The target is a histidine kinase from Thermoclostridium stercorarium.

Target sequence: MSSQSRLIQQKQSEQAYKRLMTSLSHDVKTPLASLVGYLEAVESKMVTGAEKEEYIRVAMEKAHHLKDFVTALFEWVKLDAGEQYFSF

Starting nanobody, numbered sequentially: QVQLVESGGGVVQAGGSLRLSCAASGSNVSILIMAWYRQAPGNVRRLVAAILTETGKTNYEDSVRGRFTISRDNAENTVSLQMNSLKPEDTAIYYCNVRALDLDTLRVEDSWGQGTQVTVSS

A model of the two together, with the target as the first chain:
């Protein structure tokens, strides 16, 4: 493999990594902003009674989805580290 | 930081109408709530109307319900307050308020306009 070919592959890997990091950041920030928005509406007393309880339920659902995403990310990191250790 | 540009306001006779507008801009923020507050001489600043960006849910002070309408233009991040059937009691400085999540620091922050005078003469 030539030095030019190796450099091209390295640059493509860096760009793919940056795109992945950008996508992962967006996947965390979007549900976070939505979750915080629902809770801010509750704290600001924009909703009351049954509507307040529904907003809290939606916020909890989004928090659980965010927790699941983070858990999956940690499992992906663990599997990647294990693969490197086993020299795939 | 969110930057706010307010417009509207002025002097109007009782029974008249005014429309206030506030354009919000900022990098790497998520706007959560847009609102109008007012402060009459000798009084504290009080909420007039608010709108949640996520759902469009609105909330109004009792004394303006049915007379004032808050609305938002998602494409321009502009909030407006249509004020109808104005009364002398509505005379105040009106402030635009934006509550936003700073996506760099993950803190919720309030930004305030400089205020615009609304005077309703009898």
């Amino acid at each position: 493999m030539s030095s030019q070919s190796r450099l091209i592959q390295q640059k493509q890997s860096e760009q793919a990594y940056k795109r992945l990091m950008t996508s992962l950041s967006h996947d965390v920030k979007t549900p976070l902003a939505s979750l915080v928005g629902y809770l801010e509406a509750v704290e600001s007393k924009m909703v009351t009674g049954a509507e307040k309880e529904e907003y809290i339920r939606v916020a909890m659902e989004k928090a659980h989805h965010l927790k699941d995403f983070v858990t999956a990310l940690f499992e992906w990191v663990k599997l990647d580290a294990g693969e490197q250790y086993f020299s795939f | 930081q969110v930057q706010l540009v307010e417009s509207g306001g002025g002097v109007v006779q009782a029974g008249g109408s005014l429309r206030l507008s506030c354009a919000a801009s900022g990098s790497n923020v998520s706007i959560l709530i847009m609102a109008w507050y007012r402060q009459a001489p000798g009084n504290v600043r009080r909420l007039v109307a608010a709108i949640l960006t996520e759902t469009g849910k609105t909330n109004y002070e009792d004394s303006v319900r049915g007379r004032f309408t808050i609305s938002r233009d998602n494409a321009e991040n502009t909030v407006s307050l249509q004020m109808n059937s104005l009364k002398p009691e509505d005379t105040a400085i009106y402030y635009c308020n934006v509550r936003a999540l700073d996506l760099d620091t993950l803190r919720v922050e309030d930004s305030w306009g400089q205020g615009t005078q609304v005077t309703v003469s009898s």

All structures and changes in binding described here are computed rather than measured.

## Mutant 1

Next to the starting baseline, the mutant with A to V at position 50 is predicted to bind far worse. Binder A50, in CDR2, rests against target M46, whereas the valine mutant cannot be placed reliably. There may be too little room for a branched side chain.

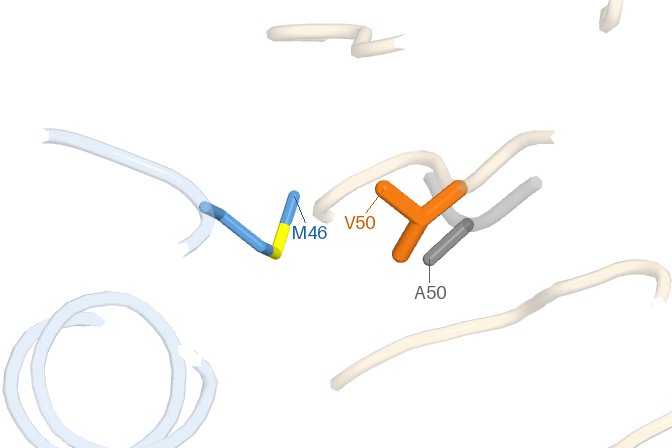
A to V at position 50 beside target M46, with the old side chain gray, the new one orange and the target blue. Only one of the repeated predictions is pictured each time, with dashes for its possible hydrogen bonds; the discussion ignores those that don't recur across predictions.

## Mutant 2

Here L to F at binder position 32 is examined. Predicted binding is greatly diminished. This CDR1 leucine lies on target G37, and with phenylalanine no dependable binding mode emerges. Glycine lets a partner approach a helix closely, so the larger ring may hold the surfaces apart.

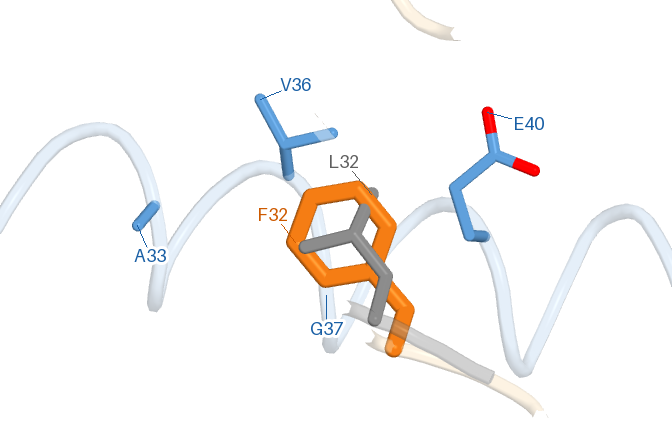
L to F at binder position 32, with target A33, V36, G37 and E40.

## Mutant 3

Computed affinity after I to F at position 51, L to Q at position 52 and K to V at position 57 stands below that of the baseline. In the baseline's CDR2, I51 only grazes target M46, L52 covers target G37, A41, M46 and Y55, and K57 forms a salt bridge with target E51. The mutant's placement is uncertain. Putting an amide on a mostly nonpolar patch or removing the charge pair could each be costly, but neither is isolated.

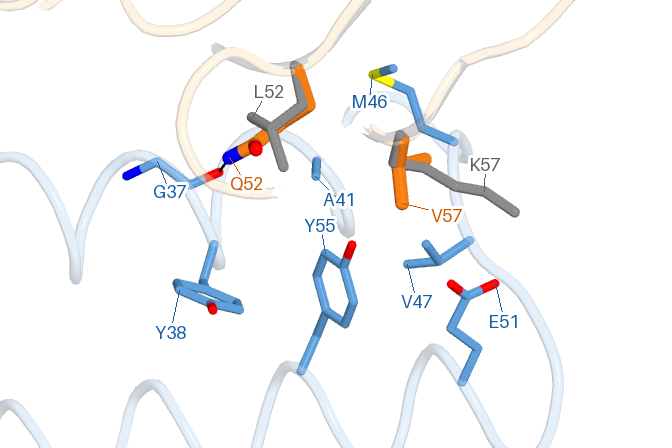
L to Q at position 52 and K to V at position 57, with target A41, M46, E51 and Y55.

## Mutant 4

Compared with the baseline, the mutant with N to G at position 28 is expected to bind about equally well. Binder N28, in CDR1, only brushes target K29, and glycine keeps no lasting contact, suggesting a peripheral position. Binder R99 also loses its packing against target E40. The mutation is not retained.

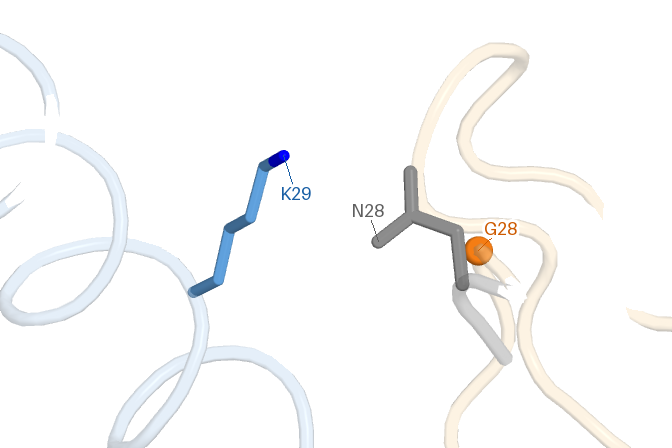
N to G at position 28, with target K29.

## Mutant 5

This mutant combines I to P at position 33, E to S at position 54 and N to H at position 59. Modelled binding falls sharply. Beforehand, binder I33 touches target E40 and M46, binder E54 hydrogen-bonds to target S34, and binder N59 meets target M46. Afterwards, no convincing complex forms. Proline may distort CDR1 and serine may be too short for the hydrogen bond, although the effects cannot be separated.

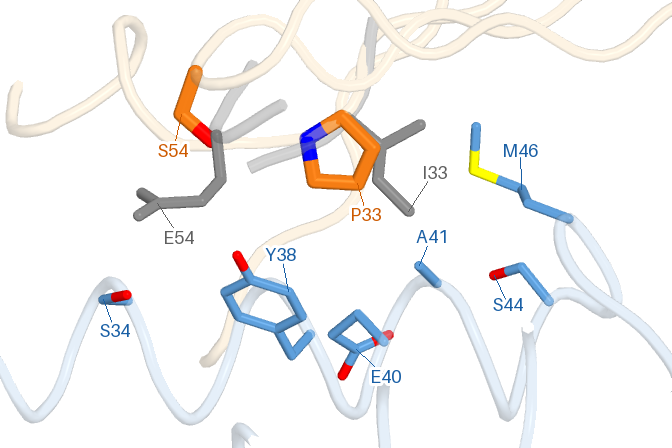
I to P at position 33 and E to S at position 54, overlaid on the baseline pose, with target S34, Y38, E40 and M46.

## Mutant 6

Predicted affinity after T to V at position 58 stands roughly level with that of the baseline. Binder T58, in CDR2, hardly reaches target M46, and valine has no steady partner, so the hydroxyl appears dispensable. The baseline is unchanged.

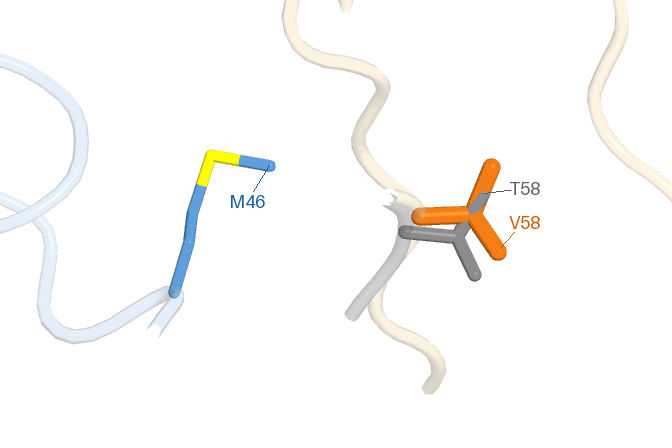
T to V at position 58, with target M46.

## Mutant 7

Next to the baseline, the mutant with L to Q at position 103 is predicted to bind about as well. Both side chains at this CDR3 position lean on target K29. Glutamine adds a hydrogen bond to that residue's backbone, and binder N28 also bonds to the lysine. Such bonds may merely replace those made with water. Leucine is kept.

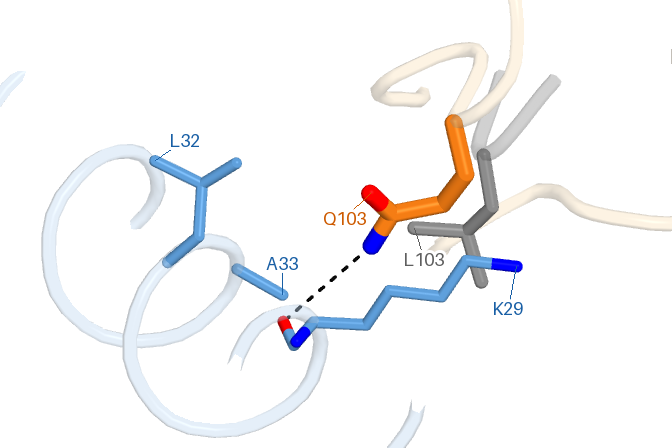
L to Q at position 103, with target K29, L32 and A33.

## Mutant 8

Here N to M at position 59 is examined. Predicted binding is enhanced, and the mutant becomes the baseline. This CDR2 residue contacts target M46 both before and after. A longer, flexible, nonpolar side chain probably fits against the target methionine better than a short amide does.

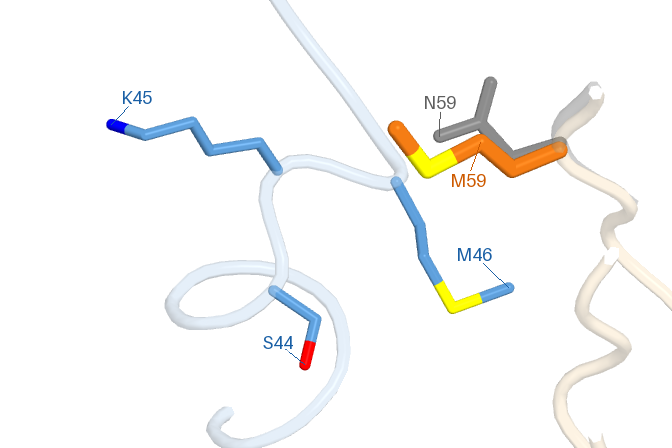
N to M at position 59, with target S44, K45 and M46.

## Mutant 9

Computed affinity after L to F at position 52 stands above that of the baseline. Phenylalanine preserves the contacts with target G37, A41, M46 and Y55 and adds Y38. Its broad ring plausibly fills the space over the small glycine and alanine while reaching both tyrosines. In CDR3, L103 gains a backbone hydrogen bond to target K29, and L106 meets target L32. The mutation is carried forward with M59.

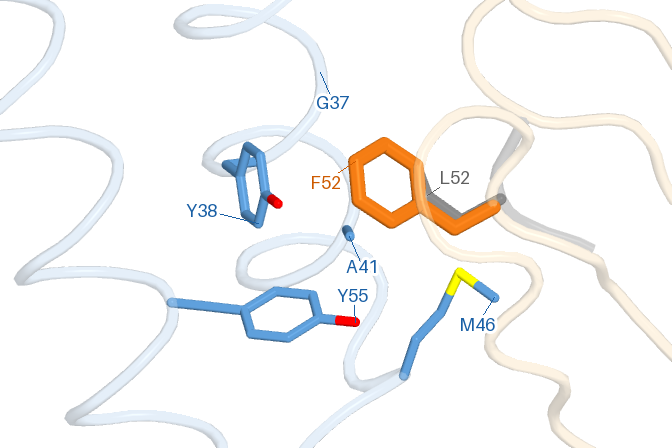
L to F at position 52, with target G37, Y38, A41, M46 and Y55.

## Mutant 10

Against the baseline, the mutant with L to A at position 32, T to K at position 58 and R to D at position 99 is predicted to bind far worse. The nanobody shifts to another pose, in which its residue 32 leaves target G37 for Y38 and Y55, and its K58 has no stable contact. The salt bridge from binder R99 in CDR3 to target E40 disappears, and binder D99 hydrogen-bonds to target Y38. Charge reversal beside the glutamate is a plausible cause, though untested alone.

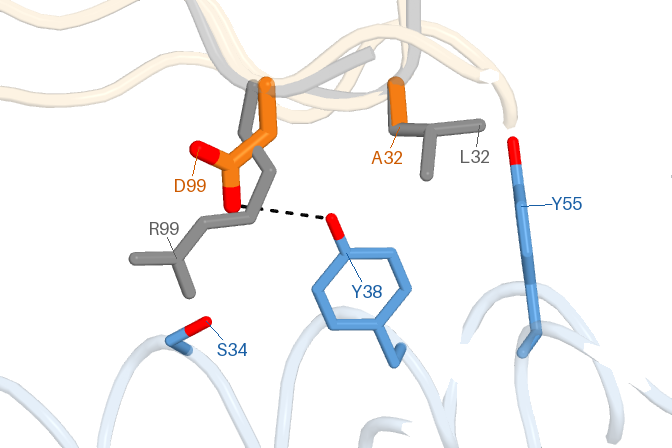
L to A at position 32 and R to D at position 99, with the baseline overlaid on the new pose beside target S34, Y38 and Y55.

## Mutant 11

This mutant carries L to D at position 101. Expected binding is strongly diminished. Binder L101, in CDR3, sits on target A33, while the aspartate mutant finds no well-defined position. Burying a carboxylate against a methyl group probably costs hydration without supplying a polar partner.

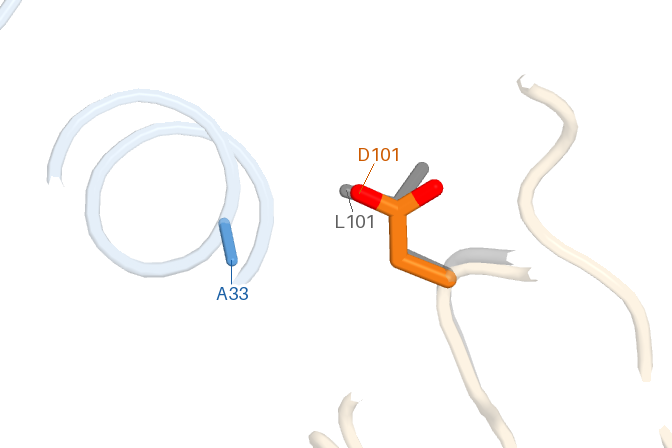
L to D at position 101, overlaid on the baseline pose, with target A33.

## Mutant 12

Modelled affinity after L to R at position 106 lies far below that of the baseline. Binder L106, in CDR3, makes a hydrophobic contact with target L32, and arginine leaves the complex poorly determined. A long, charged side chain seems ill suited to this nonpolar spot.

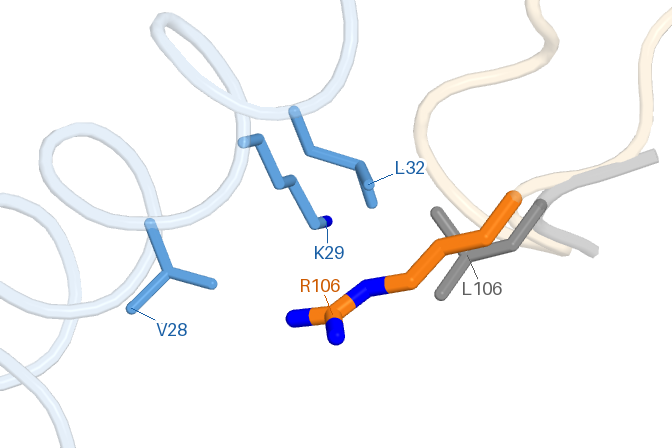
L to R at position 106, overlaid on the baseline pose, with target V28, K29 and L32.

## Mutant 13

Next to the baseline, the mutant with M to R at position 59, L to F at position 101 and D to N at position 102 is predicted to bind better. Binder R59 still lies along target M46, and now touches target K45 and hydrogen-bonds to the backbone of target S44. Binder F101 extends the contact with target A33 to target L32 and V36, while binder residue 102 remains without a steady partner. Binder V108 gains target E40, and binder L106 leaves target L32.

Arginine's reach and phenylalanine's wider surface may both help, but their contributions are unresolved. All three mutations enter the baseline.

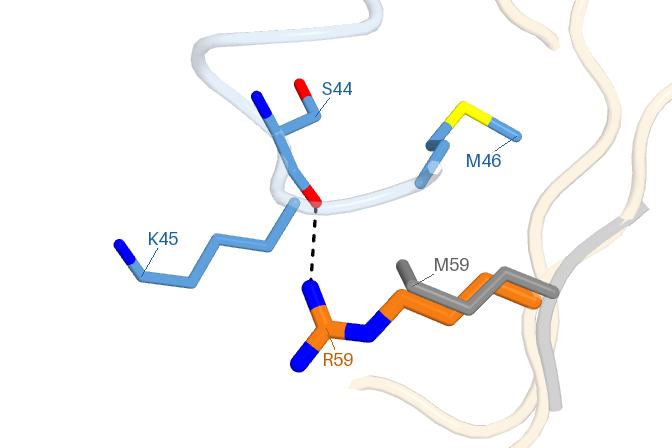
M to R at position 59, with target S44, K45 and M46.

## Mutant 14

Here F to L at position 52, K to Y at position 57 and L to Y at position 103 are examined together. Computed binding is greatly reduced. The nanobody moves to another site, giving up the patch around target Y38, the salt bridge to target E51 and the bond to target K29. Instead, binder L52 meets target A72 and W76, binder Y57 meets target L20 and W76, and binder Y103 hydrogen-bonds to target D68. Altering several anchors at once probably undermines the original pose.

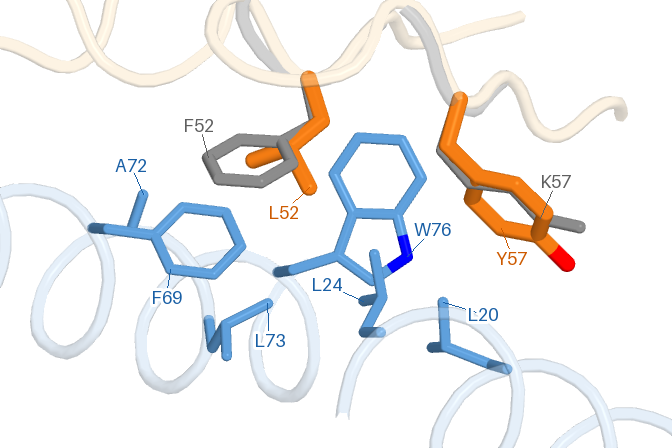
F to L at position 52 and K to Y at position 57, with the baseline overlaid on the new pose beside target L20, A72 and W76.

## Mutant 15

Predicted affinity after F to I at position 52 stands far below that of the baseline. Isoleucine retains target A41, M46 and Y55 but loses G37 and Y38. Binder R59 also loses target K45, while binder L32 gains target E40. The smaller, branched side chain apparently cannot span the patch.

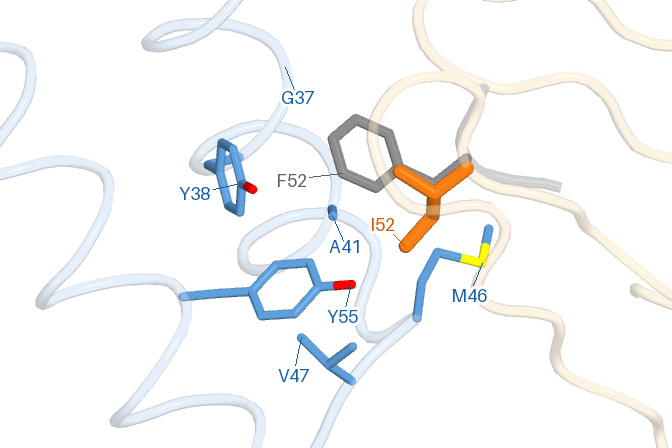
F to I at position 52, with target G37, Y38, A41, M46 and Y55.

## Mutant 16

Relative to the baseline, the mutant with F to L at position 52 alone is expected to bind far worse. Leucine likewise keeps target A41, M46 and Y55 while losing G37 and Y38. Hydrophobicity therefore seems insufficient without the ring's size and flatness, and F52 stays.

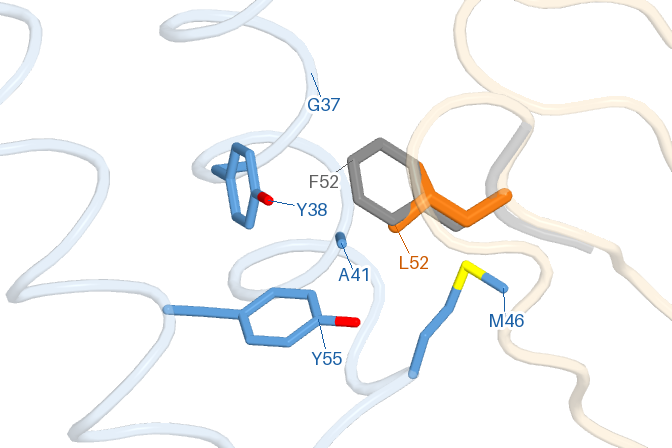
F to L at position 52, with target G37, Y38, A41, M46 and Y55.

## Resulting design

The best design is mutant 13, which differs from the start by F52, R59, F101 and N102. It is predicted to bind far better than the starting nanobody, with moderate confidence in the modelled interface.

Final sequence: QVQLVESGGGVVQAGGSLRLSCAASGSNVSILIMAWYRQAPGNVRRLVAAIFTETGKTRYEDSVRGRFTISRDNAENTVSLQMNSLKPEDTAIYYCNVRAFNLDTLRVEDSWGQGTQVTVSS

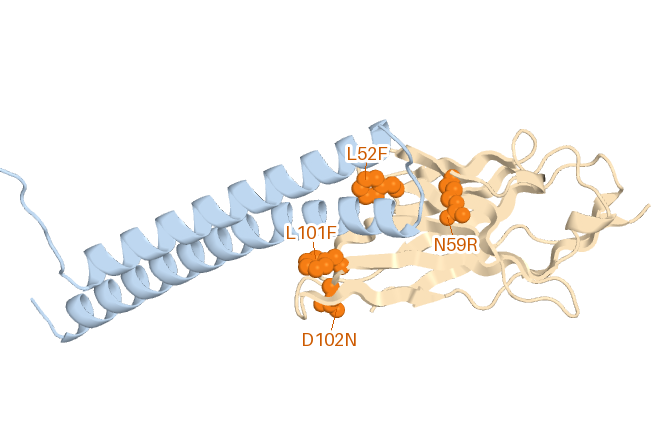
The final complex, with the target pale blue, the binder pale orange and side chains that differ from the start as orange spheres.

The predictions favor a binder that covers the target's helical surface with well-fitted nonpolar side chains. The clearest preference is for phenylalanine at binder position 52, spanning target G37, Y38, A41, M46 and Y55. Position 59 favors a long side chain against target M46: methionine helps alone, and arginine features in an improved combination. Position 101 suits leucine or phenylalanine over target A33, and position 106 prefers leucine to arginine.

Polar contacts flank this core, including salt bridges from binder K57 and R99 to target E51 and E40, respectively, and a hydrogen bond from binder E54 to target S34. These appear worth preserving, although the evidence comes only from combined mutations. The predictions disfavor added bulk at binder positions 32 and 50, smaller aliphatic residues at 52, and charged replacements such as aspartate at 101 or arginine at 106.